# Remodelling a Three-Helix Minibinder on an Exonuclease-Family Surface

## The surface beneath the binder

The target was a lambda-exonuclease family protein from Milkweed yellows phytoplasma, and the sequence used may represent only one of its domains. The binder, an 82-residue helical minibinder, covered a surface built from a helix, the loop after it, and a neighbouring strand and loop. Both the structures and the outcomes described here were computed, not measured, so every statement about binding is a prediction.

Target sequence: FKKVFGSDFITNEAVEHGKKTEPKARNFYCFCHGLKYVPVVFTRGLMSASLDGYNEETKTLLEIKCPLNPDGPSWQEFFKTQTIPPFYWAQIQCQLYCSGLEKGYFFVFVNDKLFRNQEVVLDKSFIAKMIIEAEAFQQELEKSRQMVDLARLTENKKNQHQ

Starting binder sequence: MLSKELQEKLDKLMKEFSSLYDKFVKNYDSYSKKELQKIYDEAKKKLDQIFEIVLNNEVDPKKTKKNGLFYENLLQMEEMLK

Folding the sequences together gives this model.
Amino acid sequence: FKKVFGSDFITNEAVEHGKKTEPKARNFYCFCHGLKYVPVVFTRGLMSASLDGYNEETKTLLEIKCPLNPDGPSWQEFFKTQTIPPFYWAQIQCQLYCSGLEKGYFFVFVNDKLFRNQEVVLDKSFIAKMIIEAEAFQQELEKSRQMVDLARLTENKKNQHQ
Amino acid sequence: MLSKELQEKLDKLMKEFSSLYDKFVKNYDSYSKKELQKIYDEAKKKLDQIFEIVLNNEVDPKKTKKNGLFYENLLQMEEMLK
């Protein structure tokens, strides 16, 4: 992931800034839209997603990003084009699936003079592919676990003959 | 949540912003650009103070569903001044 995003990779300072700023960004978003969003975690099957905000009345979710370095090339591209970076778009698709929602918002907040709000709609084709890939991965993990279990049983039989 | 004093301040700022915006729009055709600029500058100061409170406090958003219009109204005034 770091090589895919290049100069915009996450640092400890960026994580701490996001944690400190996210509640402020949520307050700002809620005020501006007259809606209450609360953080929540959803689990569905093998997947789990933390939502930065959930609003039950509108059936929408909120994903908040608070860039430490808004001048970085990927953030500047987003501010210019309004195209959600694919990694974050995929994260939001997972959130929509886990929560059973069809719509959410990607909210990027630097301050009250620089922010962007983008709607994200559930992509059923992406979700279908994501589920197939997750099930295939689970099957490979189960095969690997069975191979380890068989090796342990063989080792236990050797120890019993001693 | 907000203290009573901060909530009263927020309510006052919101009313003042709305009054300035209404004055701007109502008098757009009769006021000079200089007069309109003064109204805009004061409205912007009110909105900055509103957002300072909102960023640092949890505010009940359901008390007004027109909160988002403040930012849009400021942008409208900016465009009308061009």

The target helix presented Lys24, Phe28, Phe31 and Cys32, and ran into a loop containing Gly34, Leu35 and Lys36. Phe109 and Phe115 lay on strands nearby, with Asp112 and Lys113 in the loop between them. The surface was therefore greasy at its centre and charged at its rim. In the starting model, binder helix 2 and helix 3 both leaned on target Phe31, and the binder loop between them followed the end of the target helix. Each candidate below was compared with the working design of that moment.

## Helix 2 over the aromatic patch

The first candidate carried F51N. Binder Phe51, on helix 2, had packed against target Phe28, Phe31 and Asp112. After F51N, the binder was predicted to bind about as before, and the working design was kept. Asn51 gave up the two phenylalanines but hydrogen-bonded to Asp112, a polar contact that may have offset the lost aromatic packing.

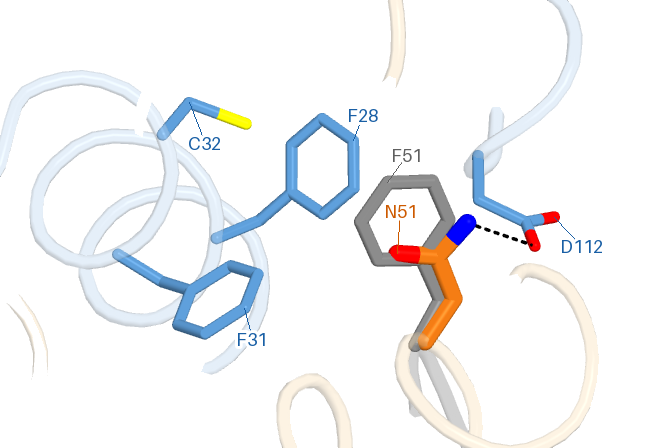
F51N on the binder, with the old side chain in gray, the new one in orange and target residues Phe28, Phe31, Cys32 and Asp112 in blue. Only one of the repeated predictions is pictured each time, with dashes for its possible hydrogen bonds; some don't hold up in repeat predictions, and the text doesn't count them.

The next candidate combined I50S + L55A + F70W. Ile50 and Phe70 had both packed on target Phe31, while Leu55 had reached Lys24, Phe28, Phe109 and Asp112. With these mutations, the binder was predicted to grip the target worse, and they were dropped. The model did not place the new side chains reliably. Ser50 and Ala55 offer less nonpolar surface, a plausible cost, though the three effects could not be separated.

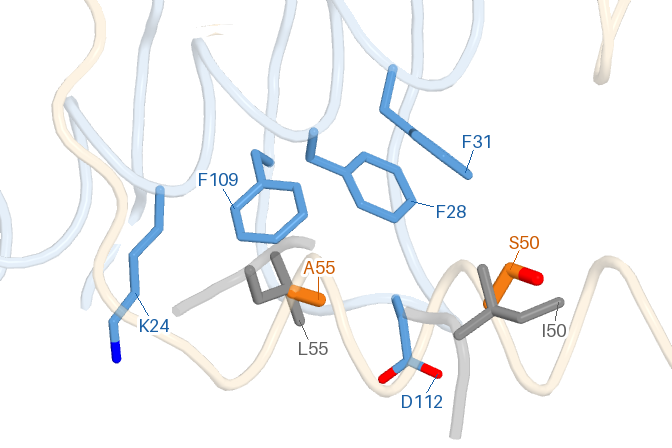
I50S and L55A on the binder, near target residues Lys24, Phe28, Phe31, Phe109 and Asp112.

## Helix 3 beside Phe115 and the Phe31 contacts

Y71R changed a helix 3 residue whose tyrosine ring had packed on target Phe115. The variant was predicted to be an improved binder, and Arg71 entered the working design. The arginine still packed on Phe115 and also hydrogen-bonded to the backbone of target Asp112 and Lys113. These added polar contacts, made without giving up the old one, probably account for the gain.

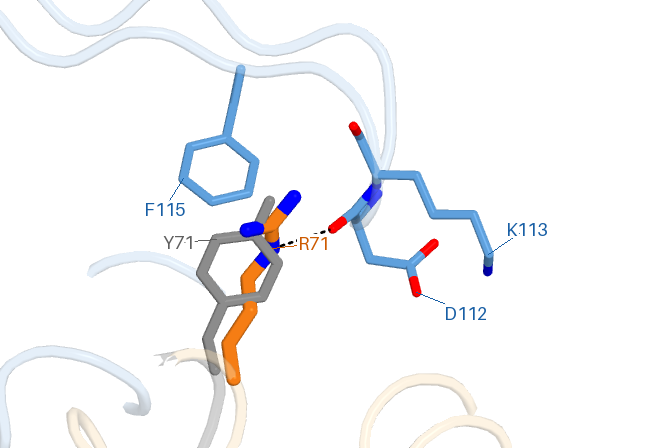
Y71R on the binder, near target residues Asp112, Lys113 and Phe115.

I50L + F51T + F70T followed. Ile50 and Phe70 had rested on target Phe31, and Phe51 on Phe28, Phe31 and Asp112. The variant's predicted affinity for the target decreased, so the working design stood. Leu50 kept its contact with Phe31, but Thr51 touched only Phe28 and Asp112, and Thr70 made no lasting contact. Replacing two aromatic rings with small, partly polar side chains probably hurt, although the candidate did not show which change mattered most.

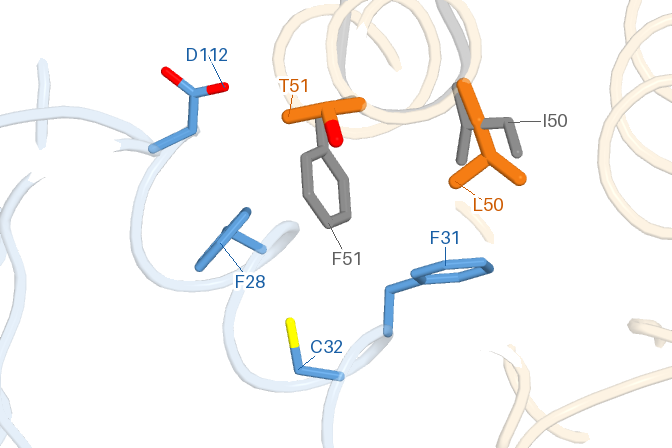
I50L and F51T on the binder, near target residues Phe28, Phe31, Cys32 and Asp112.

The following candidate, E58N + K65S + R71Y, restored the tyrosine at position 71. Arg71 had held the backbone of target Asp112 and Lys113 and packed on Phe115. Loop residue Glu58 had only grazed Asn27, and Lys65 on helix 3 had no stable partner. The binder ended up, by prediction, binding much worse, and all three mutations were rejected. Tyr71 kept Phe115 but lost the hydrogen bonds, the likeliest contributor. Neither Asn58 nor Ser65 found a lasting contact, and their share remained unresolved.

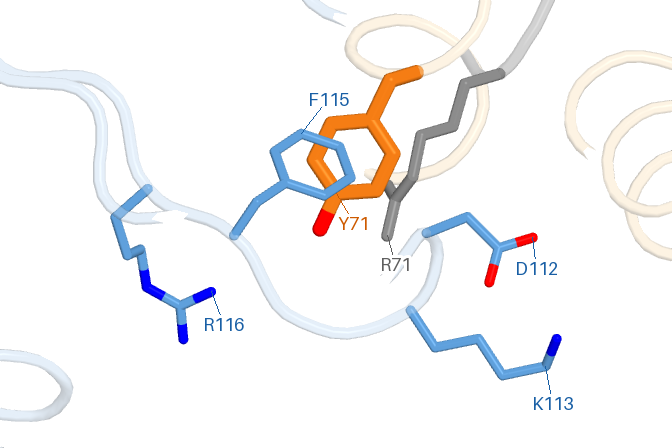
R71Y on the binder, near target residues Asp112, Lys113, Phe115 and Arg116.

## The helical core and its polar flank

F51P returned to helix 2, where Phe51 still packed on target Phe28, Phe31 and Asp112. The predicted consequence was weakened binding, and Phe51 was retained. Pro51 touched only Asp112, and contacts from binder Asn57, Asn67 and Phe70 disappeared as well. Proline fits poorly inside a helix, so a local distortion may have spread to these neighbours.

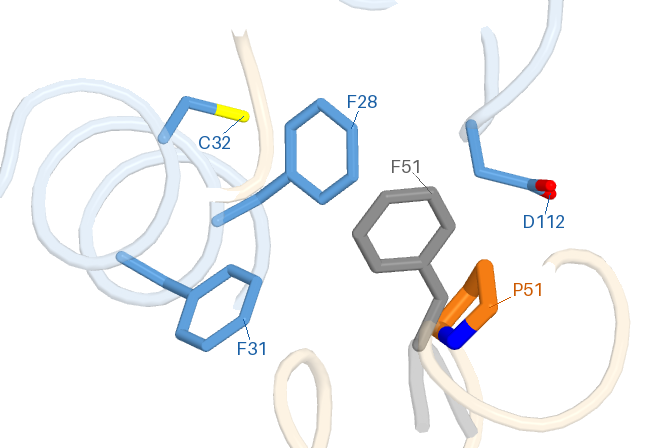
F51P on the binder, near target residues Phe28, Phe31, Cys32 and Asp112.

L55F + G68E + F70W came next. Leu55 had packed on target Lys24, Phe28 and Phe109, Gly68 had joined its backbone to that of Cys32, and Phe70 had packed on Phe31. After these mutations, the binder was predicted to bind far more loosely, and the working design was unchanged. No dependable placement emerged for the new residues. All three were larger than those they replaced, so crowding is a reasonable suspicion, but no single mutation could be blamed.

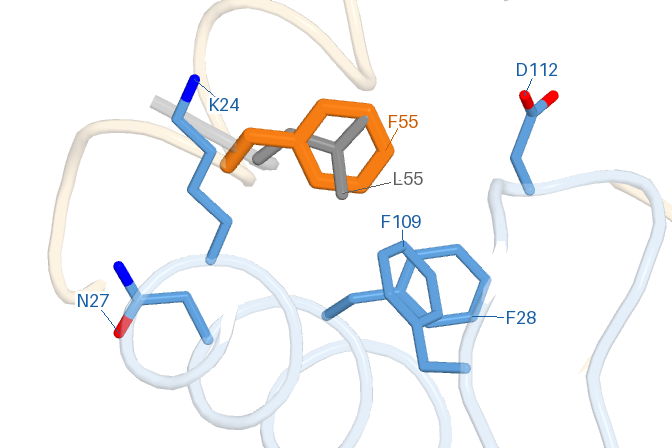
L55F on the binder, near target residues Lys24, Asn27, Phe28, Phe109 and Asp112.

D48W + V54S + N67L altered both helices. Asp48 had formed a salt bridge with target Lys113 despite lying near the like-charged Asp112. Val54 had packed on Phe31, and Asn67 had hydrogen-bonded to the Phe31 backbone while touching Phe31 and Cys32. With this trio, the binder was predicted to grip the target far worse, and it was set aside. The model was unsure where the new side chains sat. Trp48 and Leu67 could not replace the charge pairing and the polar contact in kind, which may explain part of the loss.

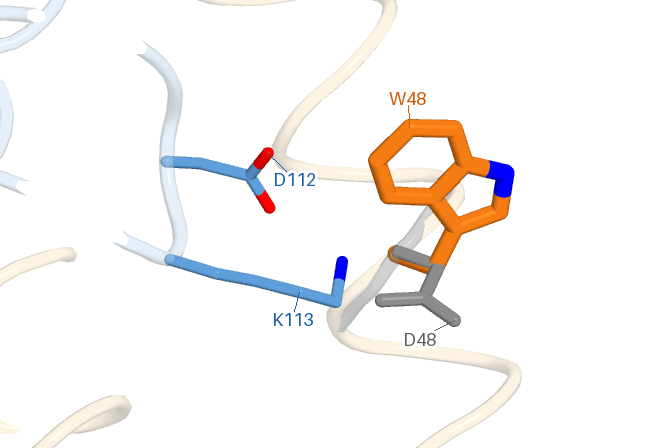
D48W on the binder, laid onto the earlier design's pose, near target residues Asp112 and Lys113.

I50N tested a single position on helix 2, where Ile50 had packed on target Phe31. The variant was predicted to be a severely impaired binder, and Ile50 stayed. The position of Asn50 could not be modelled with confidence. A polar amide is a poor partner for a phenylalanine ring, the simplest explanation for so large a drop from one mutation.

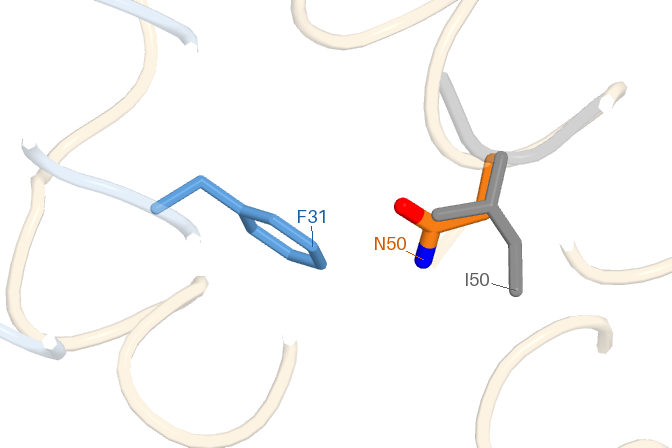
I50N on the binder, laid onto the earlier design's pose, near target residue Phe31.

## The charged rim and the connecting loop

K44D reversed a charge on helix 2. Lys44 had come only marginally near target Lys113, which carries the same charge. The variant's predicted affinity was maintained, and the mutation was not carried forward. Asp44 settled on no partner, while binder Arg71 gained a salt bridge with target Asp112. With so slight a contact at stake, a small effect is unsurprising.

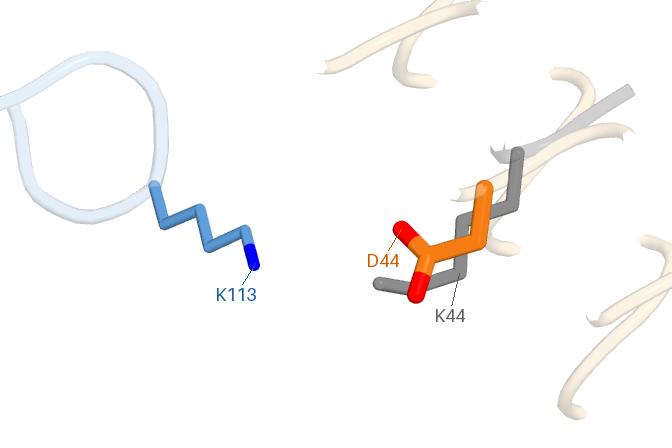
K44D on the binder, near target residue Lys113.

The same charge reversal then appeared within K44D + L55M + P61N. Lys44 still only skirted target Lys113, Leu55 packed on Lys24, Phe28 and Phe109, and loop residue Pro61 packed on Gly34, Leu35 and Lys36. The binder ended up, by prediction, binding better, and all three mutations joined the working design. Asp44 now paired with Lys113. Met55 kept its predecessor's packing, and its backbone hydrogen-bonded to Asn27. Asn61 packed on Gly34 and hydrogen-bonded to the Leu35 backbone. The new polar contacts probably helped, but the gain belongs to the set.

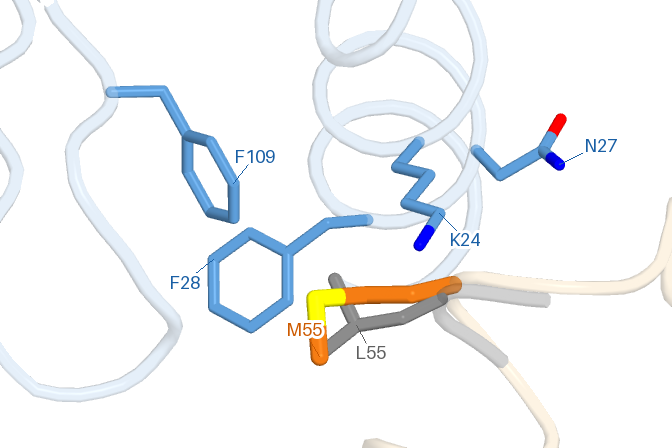
L55M on the binder, near target residues Lys24, Asn27, Phe28 and Phe109.

K63Q changed a loop residue that had formed a salt bridge with target Glu57. The predicted consequence was severely weakened binding, so Lys63 remained. No settled position was found for Gln63. Being neutral and polar, it could neither pair with Glu57 as an ion nor offer much greasy surface, though this hardly explains the size of the loss.

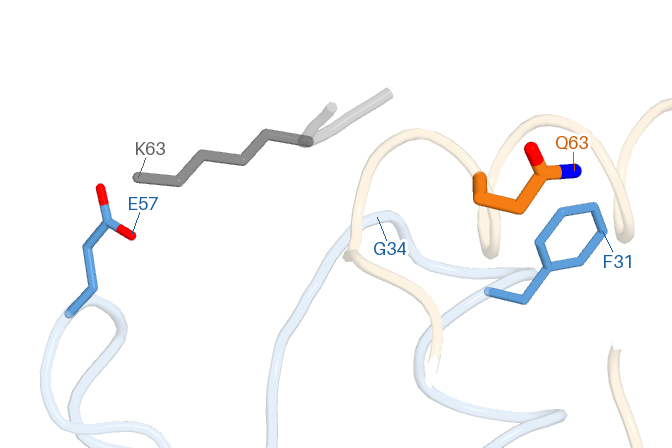
K63Q on the binder, laid onto the earlier design's pose, near target residues Phe31, Gly34 and Glu57.

D48S + K63L + K65Q spanned the rim and the loop. Asp48 had paired with target Lys113, Lys63 with Glu57, and Lys65 had lightly met Cys32 and His33. After these mutations, the binder was predicted to bind more loosely, and the working design was kept. Ser48 only brushed Asp112, Leu63 found no stable contact, and Gln65 packed on Gly34. Losing the charge pairing at position 48 may have contributed, but the combination hid the individual effects.

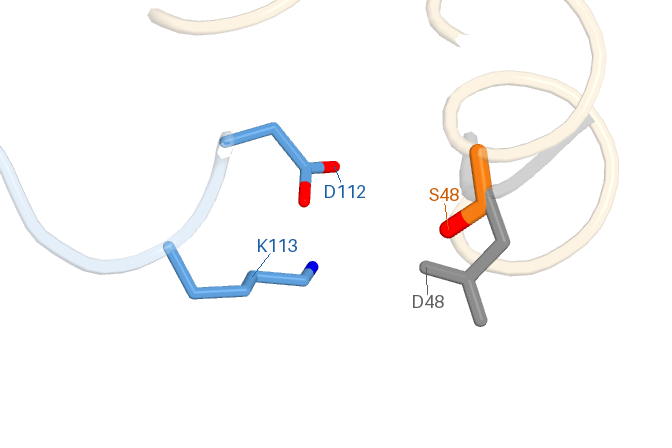
D48S on the binder, near target residues Asp112 and Lys113.

## Helix 3 and the loop along the target helix

In E58D + N67T + F70S, Glu58 had barely met target Asn27, Asn67 had hydrogen-bonded to the Phe31 backbone and packed on Phe31 and Cys32, and Phe70 had packed on Phe31. With these mutations, the binder was predicted to grip the target far worse, and they were discarded. Thr67 preserved the hydrogen bond and the Phe31 contact, but Asp58 and Ser70 held nothing steadily. The lost aromatic ring at position 70 is a likely contributor, not a proven cause.

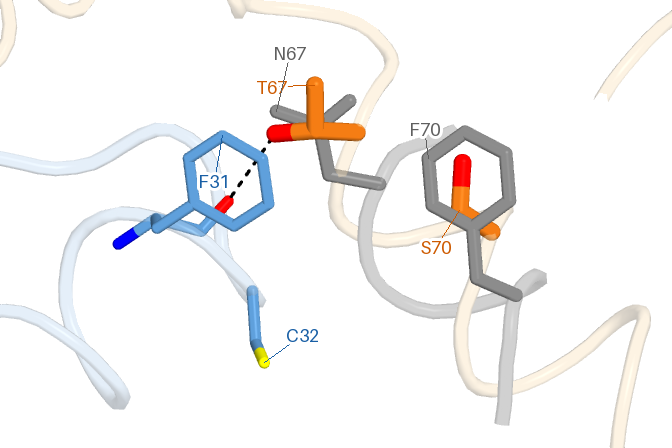
N67T and F70S on the binder, near target residues Phe31 and Cys32.

V54M + N57Q + K63E followed. Val54 had packed on target Phe31, the backbone of Asn57 had hydrogen-bonded to Asn27, and Lys63 had paired with Glu57. This variant was predicted to be a much poorer binder, and the working design stood. The replacements had no reliable modelled positions. Glu63 would bring a negative charge towards Glu57, a probable penalty, but the other two mutations may have mattered too.

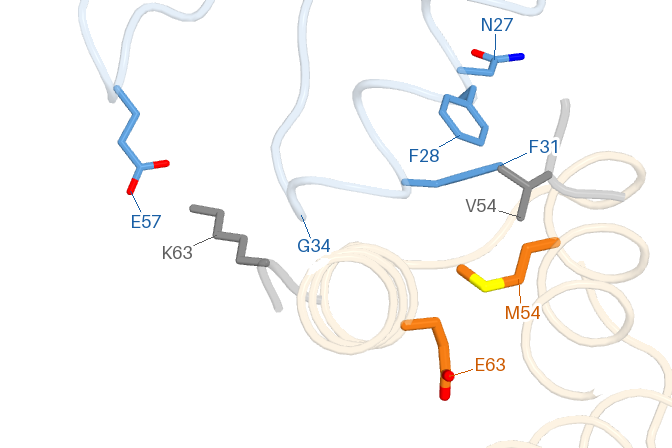
V54M and K63E on the binder, near target residues Asn27, Phe28, Phe31, Gly34 and Glu57.

K65D acted alone on helix 3, where Lys65 had made only light contact with target Cys32 and His33. The variant's predicted affinity decreased, and Lys65 was retained. Asp65 in fact gained a backbone-to-backbone hydrogen bond with Phe31 and packed on it. Meanwhile, binder Asn61 lost its contacts with Gly34 and Leu35, and Lys63 lost its salt bridge with Glu57. Those losses may have outweighed the local gain.

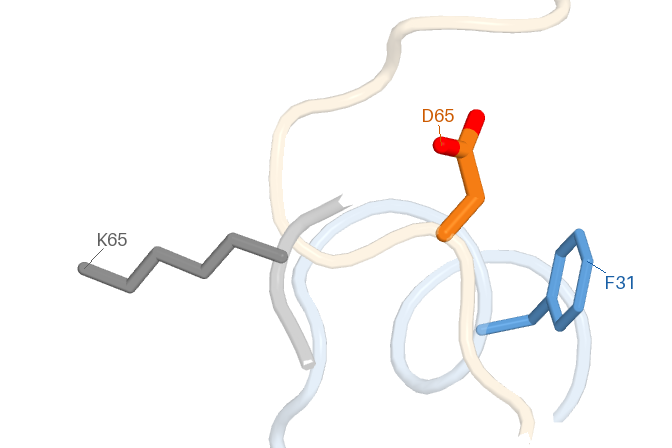
K65D on the binder, with the old binder laid onto the new pose, near target residue Phe31.

K63L, now on its own, replaced the lysine that had paired with target Glu57. The binder ended up, by prediction, binding better, and Leu63 entered the working design. It packed on Cys30, Gly34 and Lys36, while binder Glu58 and Asp60 formed salt bridges with Lys36. Contacts from Met14 and Asn61 were lost. The new nonpolar packing, with charge pairing beside it, probably repaid the broken salt bridge.

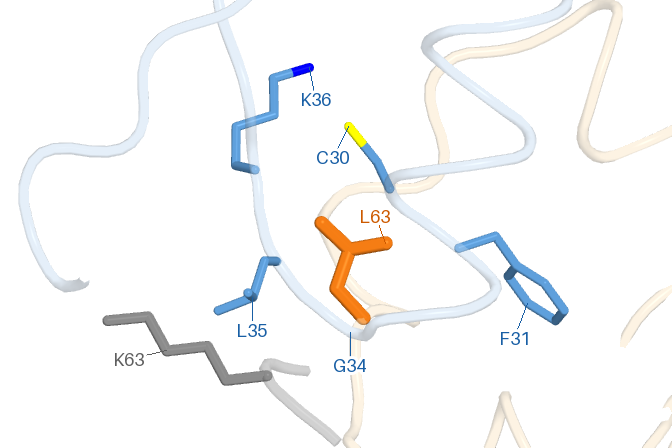
K63L on the binder, with the old binder laid onto the new pose, near target residues Cys30, Phe31, Gly34, Leu35 and Lys36.

The working design at this point was the best overall, carrying K44D + L55M + P61N + K63L + Y71R, and was predicted to bind far better than the starting binder.

Final binder sequence: MLSKELQEKLDKLMKEFSSLYDKFVKNYDSYSKKELQKIYDEADKKLDQIFEIVMNNEVDNKLTKKNGLFRENLLQMEEMLK

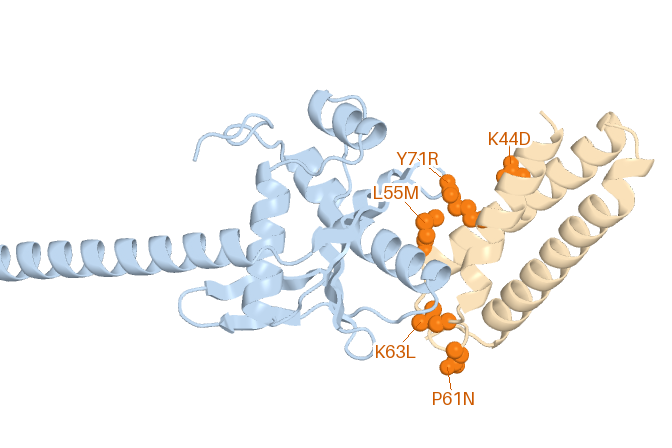
The whole final complex, with the target in pale blue, the binder in pale orange and the side chains that differ from the start shown as orange spheres.

## What this target wants from a binder

The predictions favor a nonpolar centre over target Phe31. Ile50 is the clearest requirement, since asparagine there was strongly unfavorable on its own. Val54 and Phe70 appear to serve the same patch, but their replacements were tested only in groups. Position 51 suits phenylalanine and tolerates asparagine, whereas proline should be avoided. At position 55, leucine and methionine both fit the pocket formed by Lys24, Phe28 and Phe109.

At the rim, arginine is preferred to tyrosine at position 71, where it can reach Asp112 and Lys113 as well as Phe115. Acidic residues at 44 and 48 can pair with Lys113, though K44D alone brought no predicted gain. Along the loop, leucine at 63 is favored over lysine, and glutamine is best avoided. Acidic residues at 58 and 60 can then meet Lys36. Asn61 came in with a favorable group, but its own value is unproven. Lysine at 65 is safer than aspartate.

Asn57, Asn67 and Gly68 supply hydrogen bonds along the target helix and are best left alone, with the caution that none was changed in isolation.